# An antibody Fv against a Bacteroidota lipocalin-like protein

A methionine on a loop of the target, with side chains from both antibody chains gathered around it, was the most distinctive residue of this site. The target was a lipocalin-like domain-containing protein from Bacteroidota, possibly just one domain of it. All structures and binding effects were predicted by computation, not measured.

Target: METKKNGYSAVMGGILAVWLMACSSGASVEGEWIEPVPGMEHLTQGISLQPDGKASSIHMATLQYESWKQEGDNLILTGKSIGNHQTLAFSDTLVIEKVTSDSLVLKRGSLRLKYAKRK

Starting Fv: VH: EVQLLESGGGLVQPGGSLRLSCAASGFTFERFAMSWVRQAPGKGLEWVSAILSVGGFAYYADSVKGRFTISRDNSKNTLYLQMNSLRDEDTAVYYCAKQVDYNVSVFLSDWGQGTLVTVSS VL: DIQMTQSPSSLSASVGDRVTITCQASQDVGDSLNWYQQRPGKAPKLLIFEADRLFTGVPSRFSGSGSGTDFTFTISSLQPEDIATYYCQQGHGGEWTFGQGTKLEIK

The predicted pose of the binder on its target:
């Protein structure tokens, strides 16, 4: 895995060179990530991973994501499951296999979840 | 092609137990919630229990809570219903169904052909 | 619990007729209303989800409409193979109750 650093600019004088501390790094997991609904491919669903660790669900009826954090290659999602008048807290830990500016691949055991970035 | 095949039904006395199985194929089983729905002879459909794809959370109708346990084995693509303390009113055809949790709607996209449970002395 | 009441409980109609079945929820379920067909001696099968969306492979003579508490299921031109009991089911995020069913016979 190759990382490039694209830091923030250092602005030097009014003429001023903007040198981001340019760390061309790997893509962030932040974004709206969608997949086709398995078995109903014309429908989409997914996960919104927002700044400051907030999350939300995209078109998912019973799984309502609320927050996320990343620990190494692990993406930890938390939220609530809603069904039959019950609301239950959950935590789901996924391995980040790939993240680019337009693609996110997560693993849970042998299951691979492939998302495309929305917007 | 989605296929769901129930088994384990039969004749049992009140107070007895049965374990139903549902063999699934034609879809990625662990991606979906699964439901049991029953139908007493000559009656309508009654949702019994569901198990989610994430977290293993299980939900039960009040009529079976405490007596029935839903479970799944994703490595075998199999859904189970353990039924204990059976009563006459549990007599029904039991259907296994693939559950889809999309947008604001929970619906049952594919159903098995059912297995008959008869509770009689 | 959200109660689902279907009307009528049964009906008879001729081949080619337009058939309408209604379903009323005791509480607002938004668009979370599904319709199932159960032919005699067969398992139920999904026809319509989210009130008005046709499931894959379902003939276009079947349709649904409504939102909130009042829903309508329509067969535009009844066919002999449509002999069945039809069930509505609400999929709103707290419970998943079925209507009592509407038995449709062809005369």

Numbering is sequential along each chain and follows no antibody scheme. Binder residues are marked VH or VL, and unmarked residues, such as that methionine, Met40, are the target's. Each round applied its swaps to the reference, the best design up to then.

## CDR-H3 and the loop from His59 to Thr62

Round 1 combined VH D101N and V104D. VH Asp101 had paired backbones with Ala61 and both hydrogen-bonded to and rested against Thr62, while VH Val104 had grazed Ala61. Relative to the reference, predicted affinity was lowered. The variant could not be placed reliably on the target, so the contacts offered no explanation.

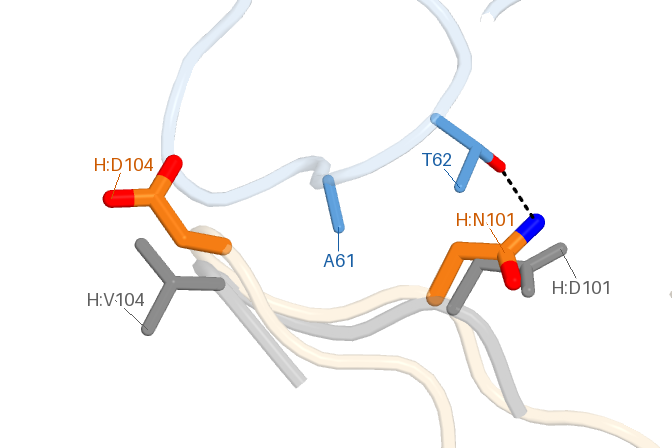
VH D101N and V104D near Ala61 and Thr62, with old side chains gray, new ones orange and target residues blue. Only one of the repeated predictions is pictured each time, with dashes for its possible hydrogen bonds; the description keeps to bonds found in a majority of the models.

Round 2 paired VH N103Q with S105K. VH Asn103 had made backbone hydrogen bonds with His59 and Ala61, and VH Ser105 had brushed Ala61. Versus the reference, this variant was predicted to be the weaker binder. The glutamine kept those bonds and leaned on His59, but VH Asp101 lost its backbone bond to Ala61 and VH Tyr102 left Val37. The longer side chains may have unsettled the loop.

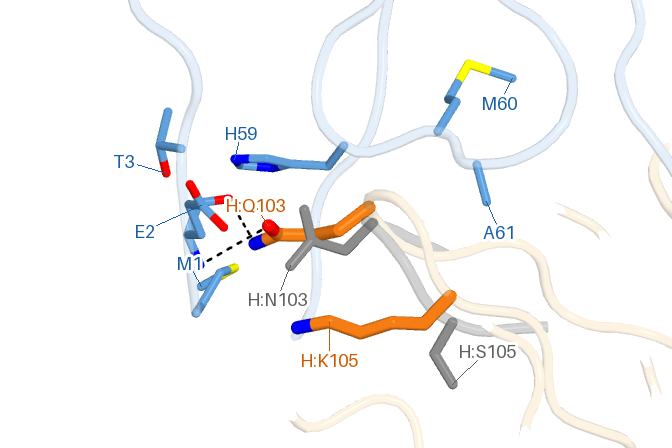
VH N103Q and S105K with His59, Met60, Ala61 and the target's N-terminal residues.

Round 3 brought VH G56N, D101N and S105N. VH Gly56 had lacked a steady contact, VH Asp101 had held Ala61 and Thr62, and VH Ser105 had skimmed Ala61. Judged against the reference, the modelled hold was much looser. Again no dependable pose emerged. VH D101N, shared with round 1, was a suspect, since it removed a charge beside Thr62, but it was not isolated.

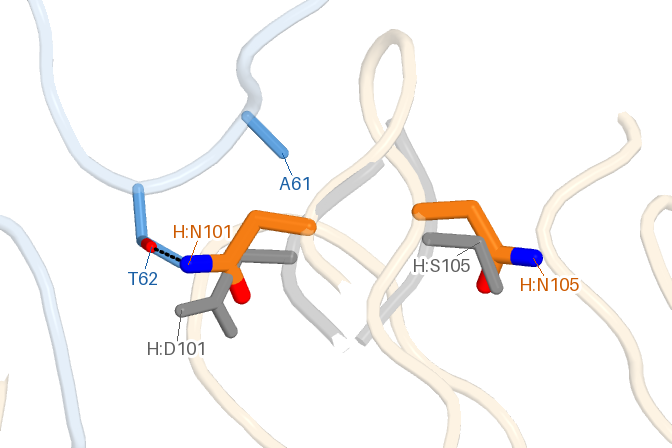
VH D101N and S105N beside Ala61 and Thr62.

## The target's strands and flanking loops

Round 4 looked at VH V54I and VL E95G. VH Val54 had sat against Leu63, Phe90 and Asp92, and VL Glu95 had touched and hydrogen-bonded to His85. The predicted call was enhanced binding, and both swaps entered the reference. The isoleucine kept Leu63 and Asp92, while the glycine took over a backbone bond to Asn84 from VL Gly94. VH Tyr59 gained a bond to the Ser81 backbone. Extra hydrophobic bulk or a more flexible CDR-L3 could have been responsible.

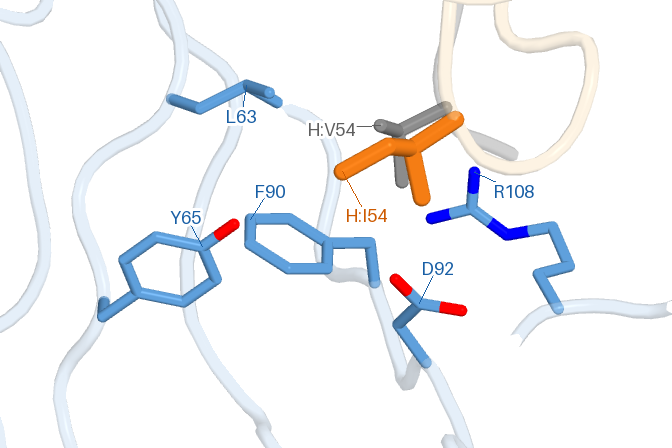
VH V54I among Leu63, Tyr65, Phe90, Asp92 and Arg108.

The changes in round 5 were VH R31Q, F57W and V100I. VH Arg31 had formed a salt bridge with Glu35 and lain against Pro38, Leu111 and Leu113. VH Phe57 had covered Leu88 and Phe90, and VH Val100 had met Met40. The computed effect was a looser hold. The isoleucine stayed on Met40, but the glutamine gave up Glu35 and Leu113, and the tryptophan lost Phe90. The missing charge pair was one plausible cause.

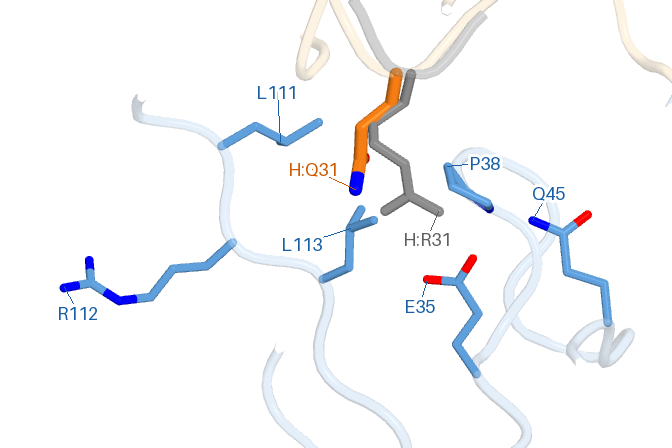
VH R31Q with Glu35, Pro38, Leu111 and Leu113.

Round 6 introduced VH D101V, VH Y102F and VL G93D. VH Asp101 had bonded to Ala61 and Thr62, VH Tyr102 had nestled among Val37, Leu43 and His59, and VL Gly93 had just reached Asn84. Predicted affinity fell far below that of the reference. No trustworthy pose was found, leaving the cause open, though valine cannot offer Thr62 a side-chain hydrogen bond.

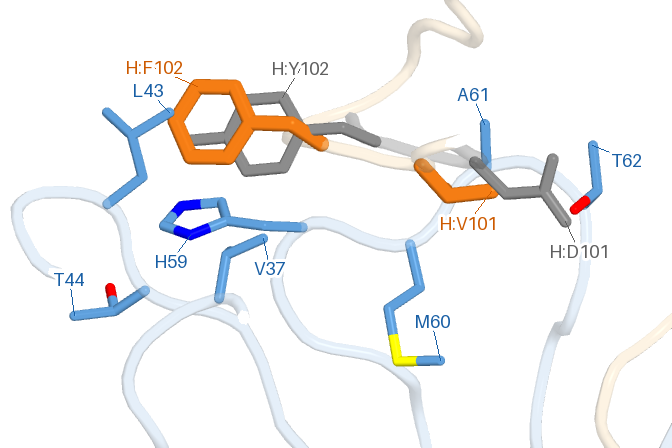
VH D101V and Y102F with Val37, Leu43, His59, Ala61 and Thr62.

Round 7 joined VH F57I to K98R. VH Phe57 had rested on Leu88 and Phe90, while VH Lys98 had no consistent partner. This variant was expected to be the stronger binder and became the reference. The isoleucine lay on Ser81 and Phe90, and the arginine came just within reach of Gly39, although VH Val100 left Met40 and VH Asp101 lost its Ala61 bond. A compact branched side chain may have fitted the strands better, but the arginine could also have contributed.

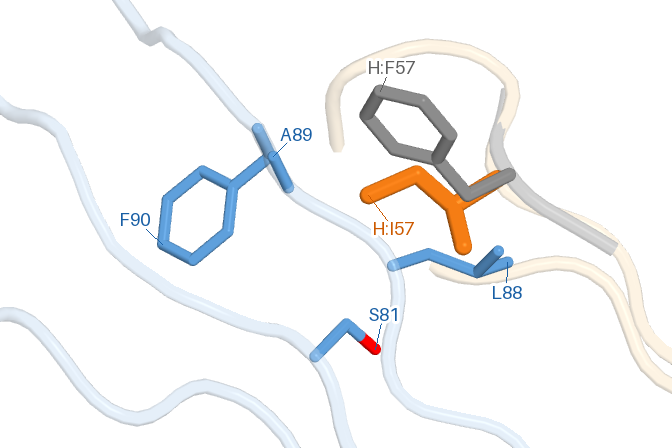
VH F57I over Ser81, Leu88 and Phe90.

## The stretch from Ser81 to Leu88

Round 8 tested VH Y59F and VL G94L. VH Tyr59 had hydrogen-bonded to the side chain and backbone of Ser81 while lying across Gly83, Asn84, Gln86 and Leu88. VL Gly94 had grazed His85. Judged against the reference, the predicted grip was looser. The leucine settled on His85, and the phenylalanine covered Ser81, Ile82, Gly83 and Gln86 without hydrogen bonding, suggesting that the hydroxyl mattered.

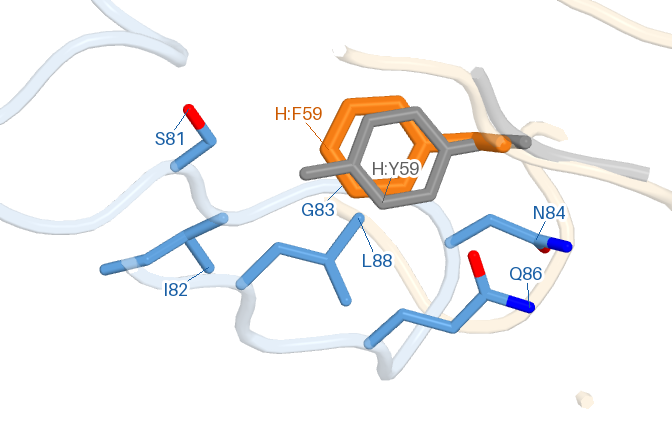
VH Y59F against Ser81, Ile82, Gly83, Asn84, Gln86 and Leu88.

Round 9 examined VH Y59I and VL G94K, replacing the same Ser81-bound tyrosine and the glycine near His85. The prediction was greatly reduced binding. The lysine lay against His85, but the isoleucine reached only Gly83 and Asn84. Losing the ring as well as the hydroxyl may explain the steeper fall, though the VL swap also differed.

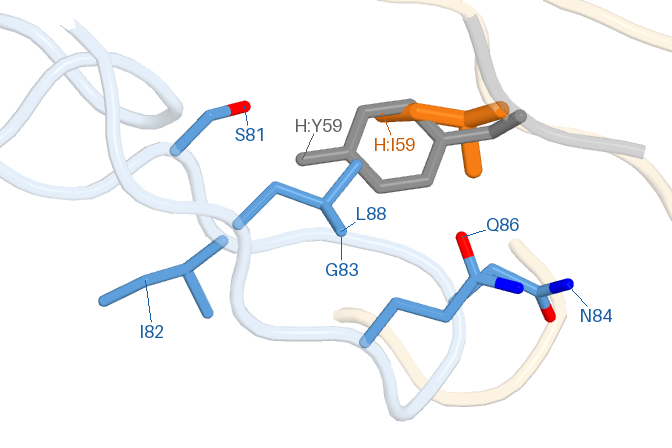
VH Y59I beside Ser81, Gly83, Asn84 and Gln86.

Round 10 changed three residues through VH Y59S, N103T and V106I. VH Tyr59 had spanned Ser81 to Leu88, VH Asn103 had paired backbones with His59 and Ala61, and VH Val106 had brushed Ala61 and Thr62. The modelled effect was a far looser hold. The threonine preserved the backbone bonds, the isoleucine grazed Thr62, and VH Glu30 gained a salt bridge with Arg108. The serine, however, only skimmed Gly83, Asn84 and Gln86, its hydroxyl apparently too short in reach to bond to Ser81.

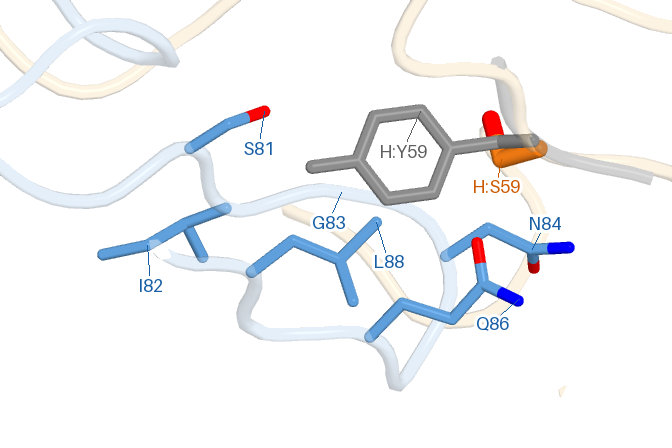
VH Y59S with Ser81, Gly83, Asn84, Gln86 and Leu88.

## The Met40 loop and its surroundings

Round 11 carried VH R31N and Y102Q. VH Arg31 had engaged Glu35, Pro38, Leu111 and Leu113, and VH Tyr102 had touched Val37, Leu43 and His59. Relative to the reference, computed affinity was sharply lowered. The asparagine retained only Leu111. The glutamine kept Leu43 and bonded to the Thr44 backbone, while VL Phe49 slipped off Met40. A new hydrogen bond was probably poor compensation for a salt bridge and aromatic packing.

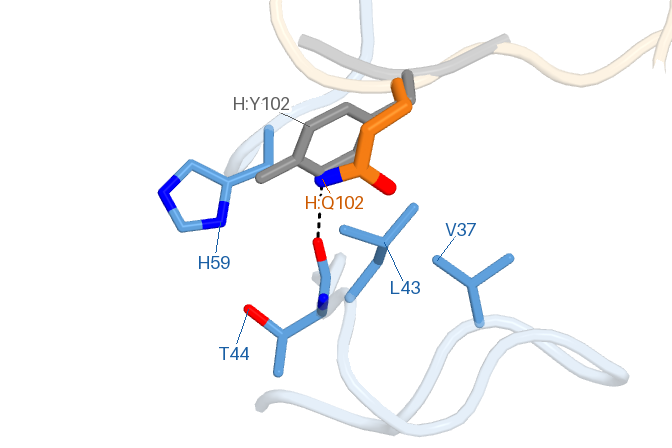
VH Y102Q near Val37, Leu43, Thr44 and His59.

Round 12 combined VH F32Y, I57V and D101E. VH Phe32 had leaned on Pro38, VH Ile57 on Ser81 and Phe90, and VH Asp101 had touched and bonded to Thr62. This variant was predicted to be much the weaker binder. The tyrosine kept Pro38, the valine shifted to Leu88, and the glutamate held Thr62 and restored the Ala61 backbone bond. These modest changes did little to explain so large a drop.

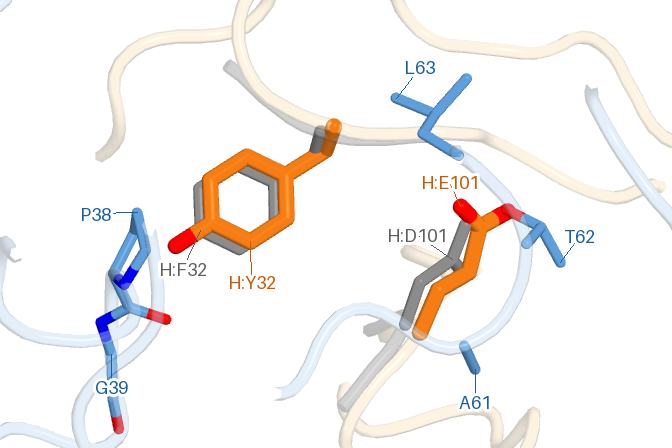
VH D101E and F32Y with Pro38, Gly39, Ala61, Thr62 and Leu63.

Round 13 paired VH R31S with I57L, replacing the arginine bridged to Glu35 and the isoleucine on Ser81 and Phe90. Judged against the reference, the expected hold was less firm. The leucine covered Leu88 and Phe90, and the serine merely brushed Leu111 and Leu113. As in rounds 5 and 11, the salt bridge vanished, which pointed to a need for arginine's charge and length.

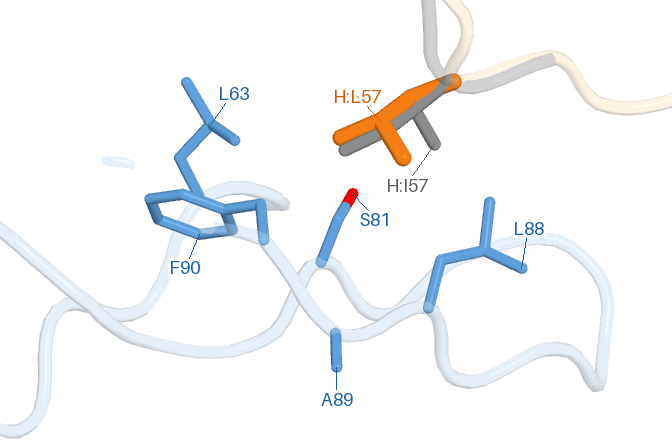
VH I57L with Leu63, Ser81, Leu88 and Phe90.

Round 14 looked at VH Y102M and VL R53Y. VH Tyr102 had sat among Val37, Leu43 and His59, and VL Arg53 had grazed Leu43. The predicted call was reduced binding. The methionine kept only Leu43, and the new tyrosine found no lasting contact. Like glutamine, methionine seemed too slender to span that surface.

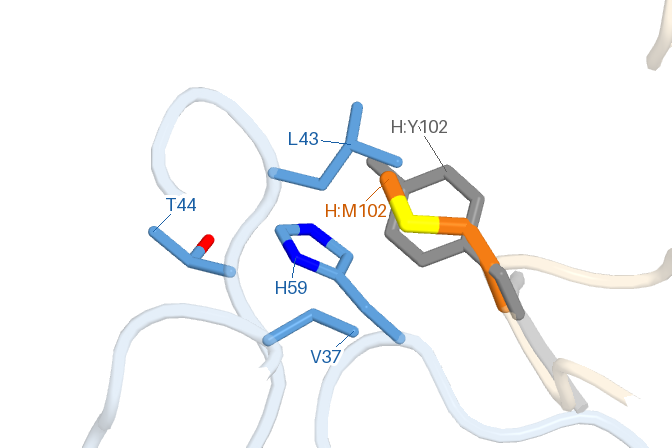
VH Y102M near Val37, Leu43, Thr44 and His59.

Round 15 made the swaps VH F32I, VH S53E and VL F55Q. VH Phe32 had rested on Pro38 and VL Phe55 on Met40, while VH Ser53 had no steady partner. The computed hold was tighter, and this variant became the reference. The isoleucine and glutamine kept their predecessors' partners, and the glutamate grazed Leu63. VH Arg98 now bonded to the Gly39 backbone, VH Val100 regained Met40, and VH Asp101 paired with Ala61 again. Removing two bulky rings may have let the target's loop settle closer, though no swap was isolated.

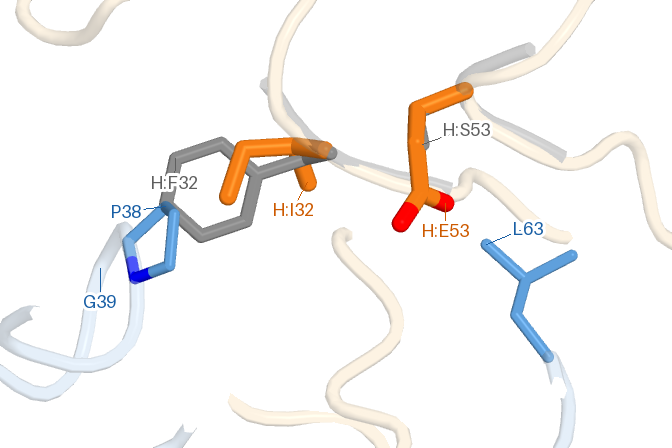
VH F32I and S53E with Pro38, Gly39 and Leu63.

Round 16 introduced VH T28I, R98T and N103A. VH Thr28 had skimmed Leu111, VH Arg98 had bonded to Gly39, and VH Asn103 had paired backbones with His59. Predicted affinity stayed about level, and the reference was kept. The isoleucine still only brushed Leu111, the threonine lost Gly39, and the alanine made backbone bonds with His59 and Ala61. The asparagine side chain and the Gly39 bond therefore looked dispensable, unless gains and losses cancelled.

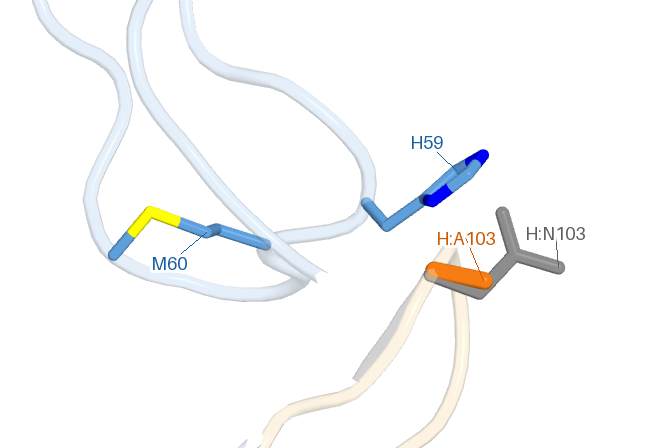
VH N103A beside His59 and Met60.

## The whole interface

The best design came from round 15 and was predicted to bind far better than the start, with a confidently modelled interface. It carried VH F32I, S53E, V54I, F57I and K98R, plus VL F55Q and E95G.

Final Fv: VH: EVQLLESGGGLVQPGGSLRLSCAASGFTFERIAMSWVRQAPGKGLEWVSAILEIGGIAYYADSVKGRFTISRDNSKNTLYLQMNSLRDEDTAVYYCARQVDYNVSVFLSDWGQGTLVTVSS VL: DIQMTQSPSSLSASVGDRVTITCQASQDVGDSLNWYQQRPGKAPKLLIFEADRLQTGVPSRFSGSGSGTDFTFTISSLQPEDIATYYCQQGHGGGWTFGQGTKLEIK

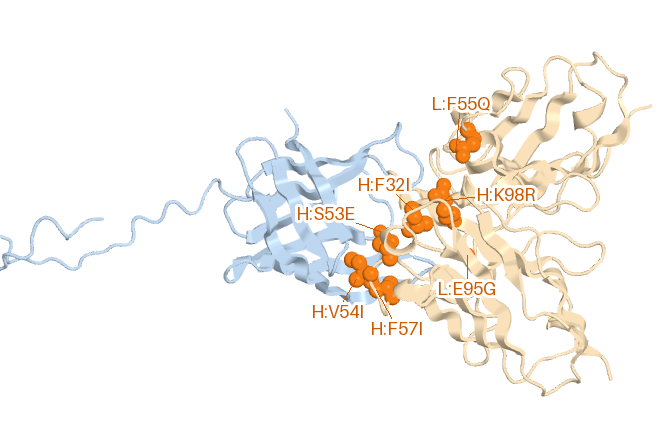
The final complex, with the target pale blue, the binder pale orange and side chains that differ from the start as orange spheres.

Since every round bundled swaps, the lessons for single positions remained inferences. The predictions favored keeping VH Arg31 for Glu35 and the nearby leucines, VH Tyr59 with both ring and hydroxyl for Ser81 to Leu88, VH Asp101 for Thr62, and VH Tyr102 for Val37, Leu43 and His59. Every variant that replaced one of these was predicted to bind less well.

Around that core, the predictions favored branched hydrophobic side chains at VH 32, 54 and 57, facing Pro38, Leu63 and Phe90, and glycine at VL 95 beside Asn84. Met40 was best modelled with VH Val100, VH Phe107, VL Phe49 and VL Gln55 around it, while VH 103 appeared to need mainly its backbone. They argued against short, neutral residues at VH 31, non-aromatic ones at VH 59 or 102, and even conservative swaps at VH 101.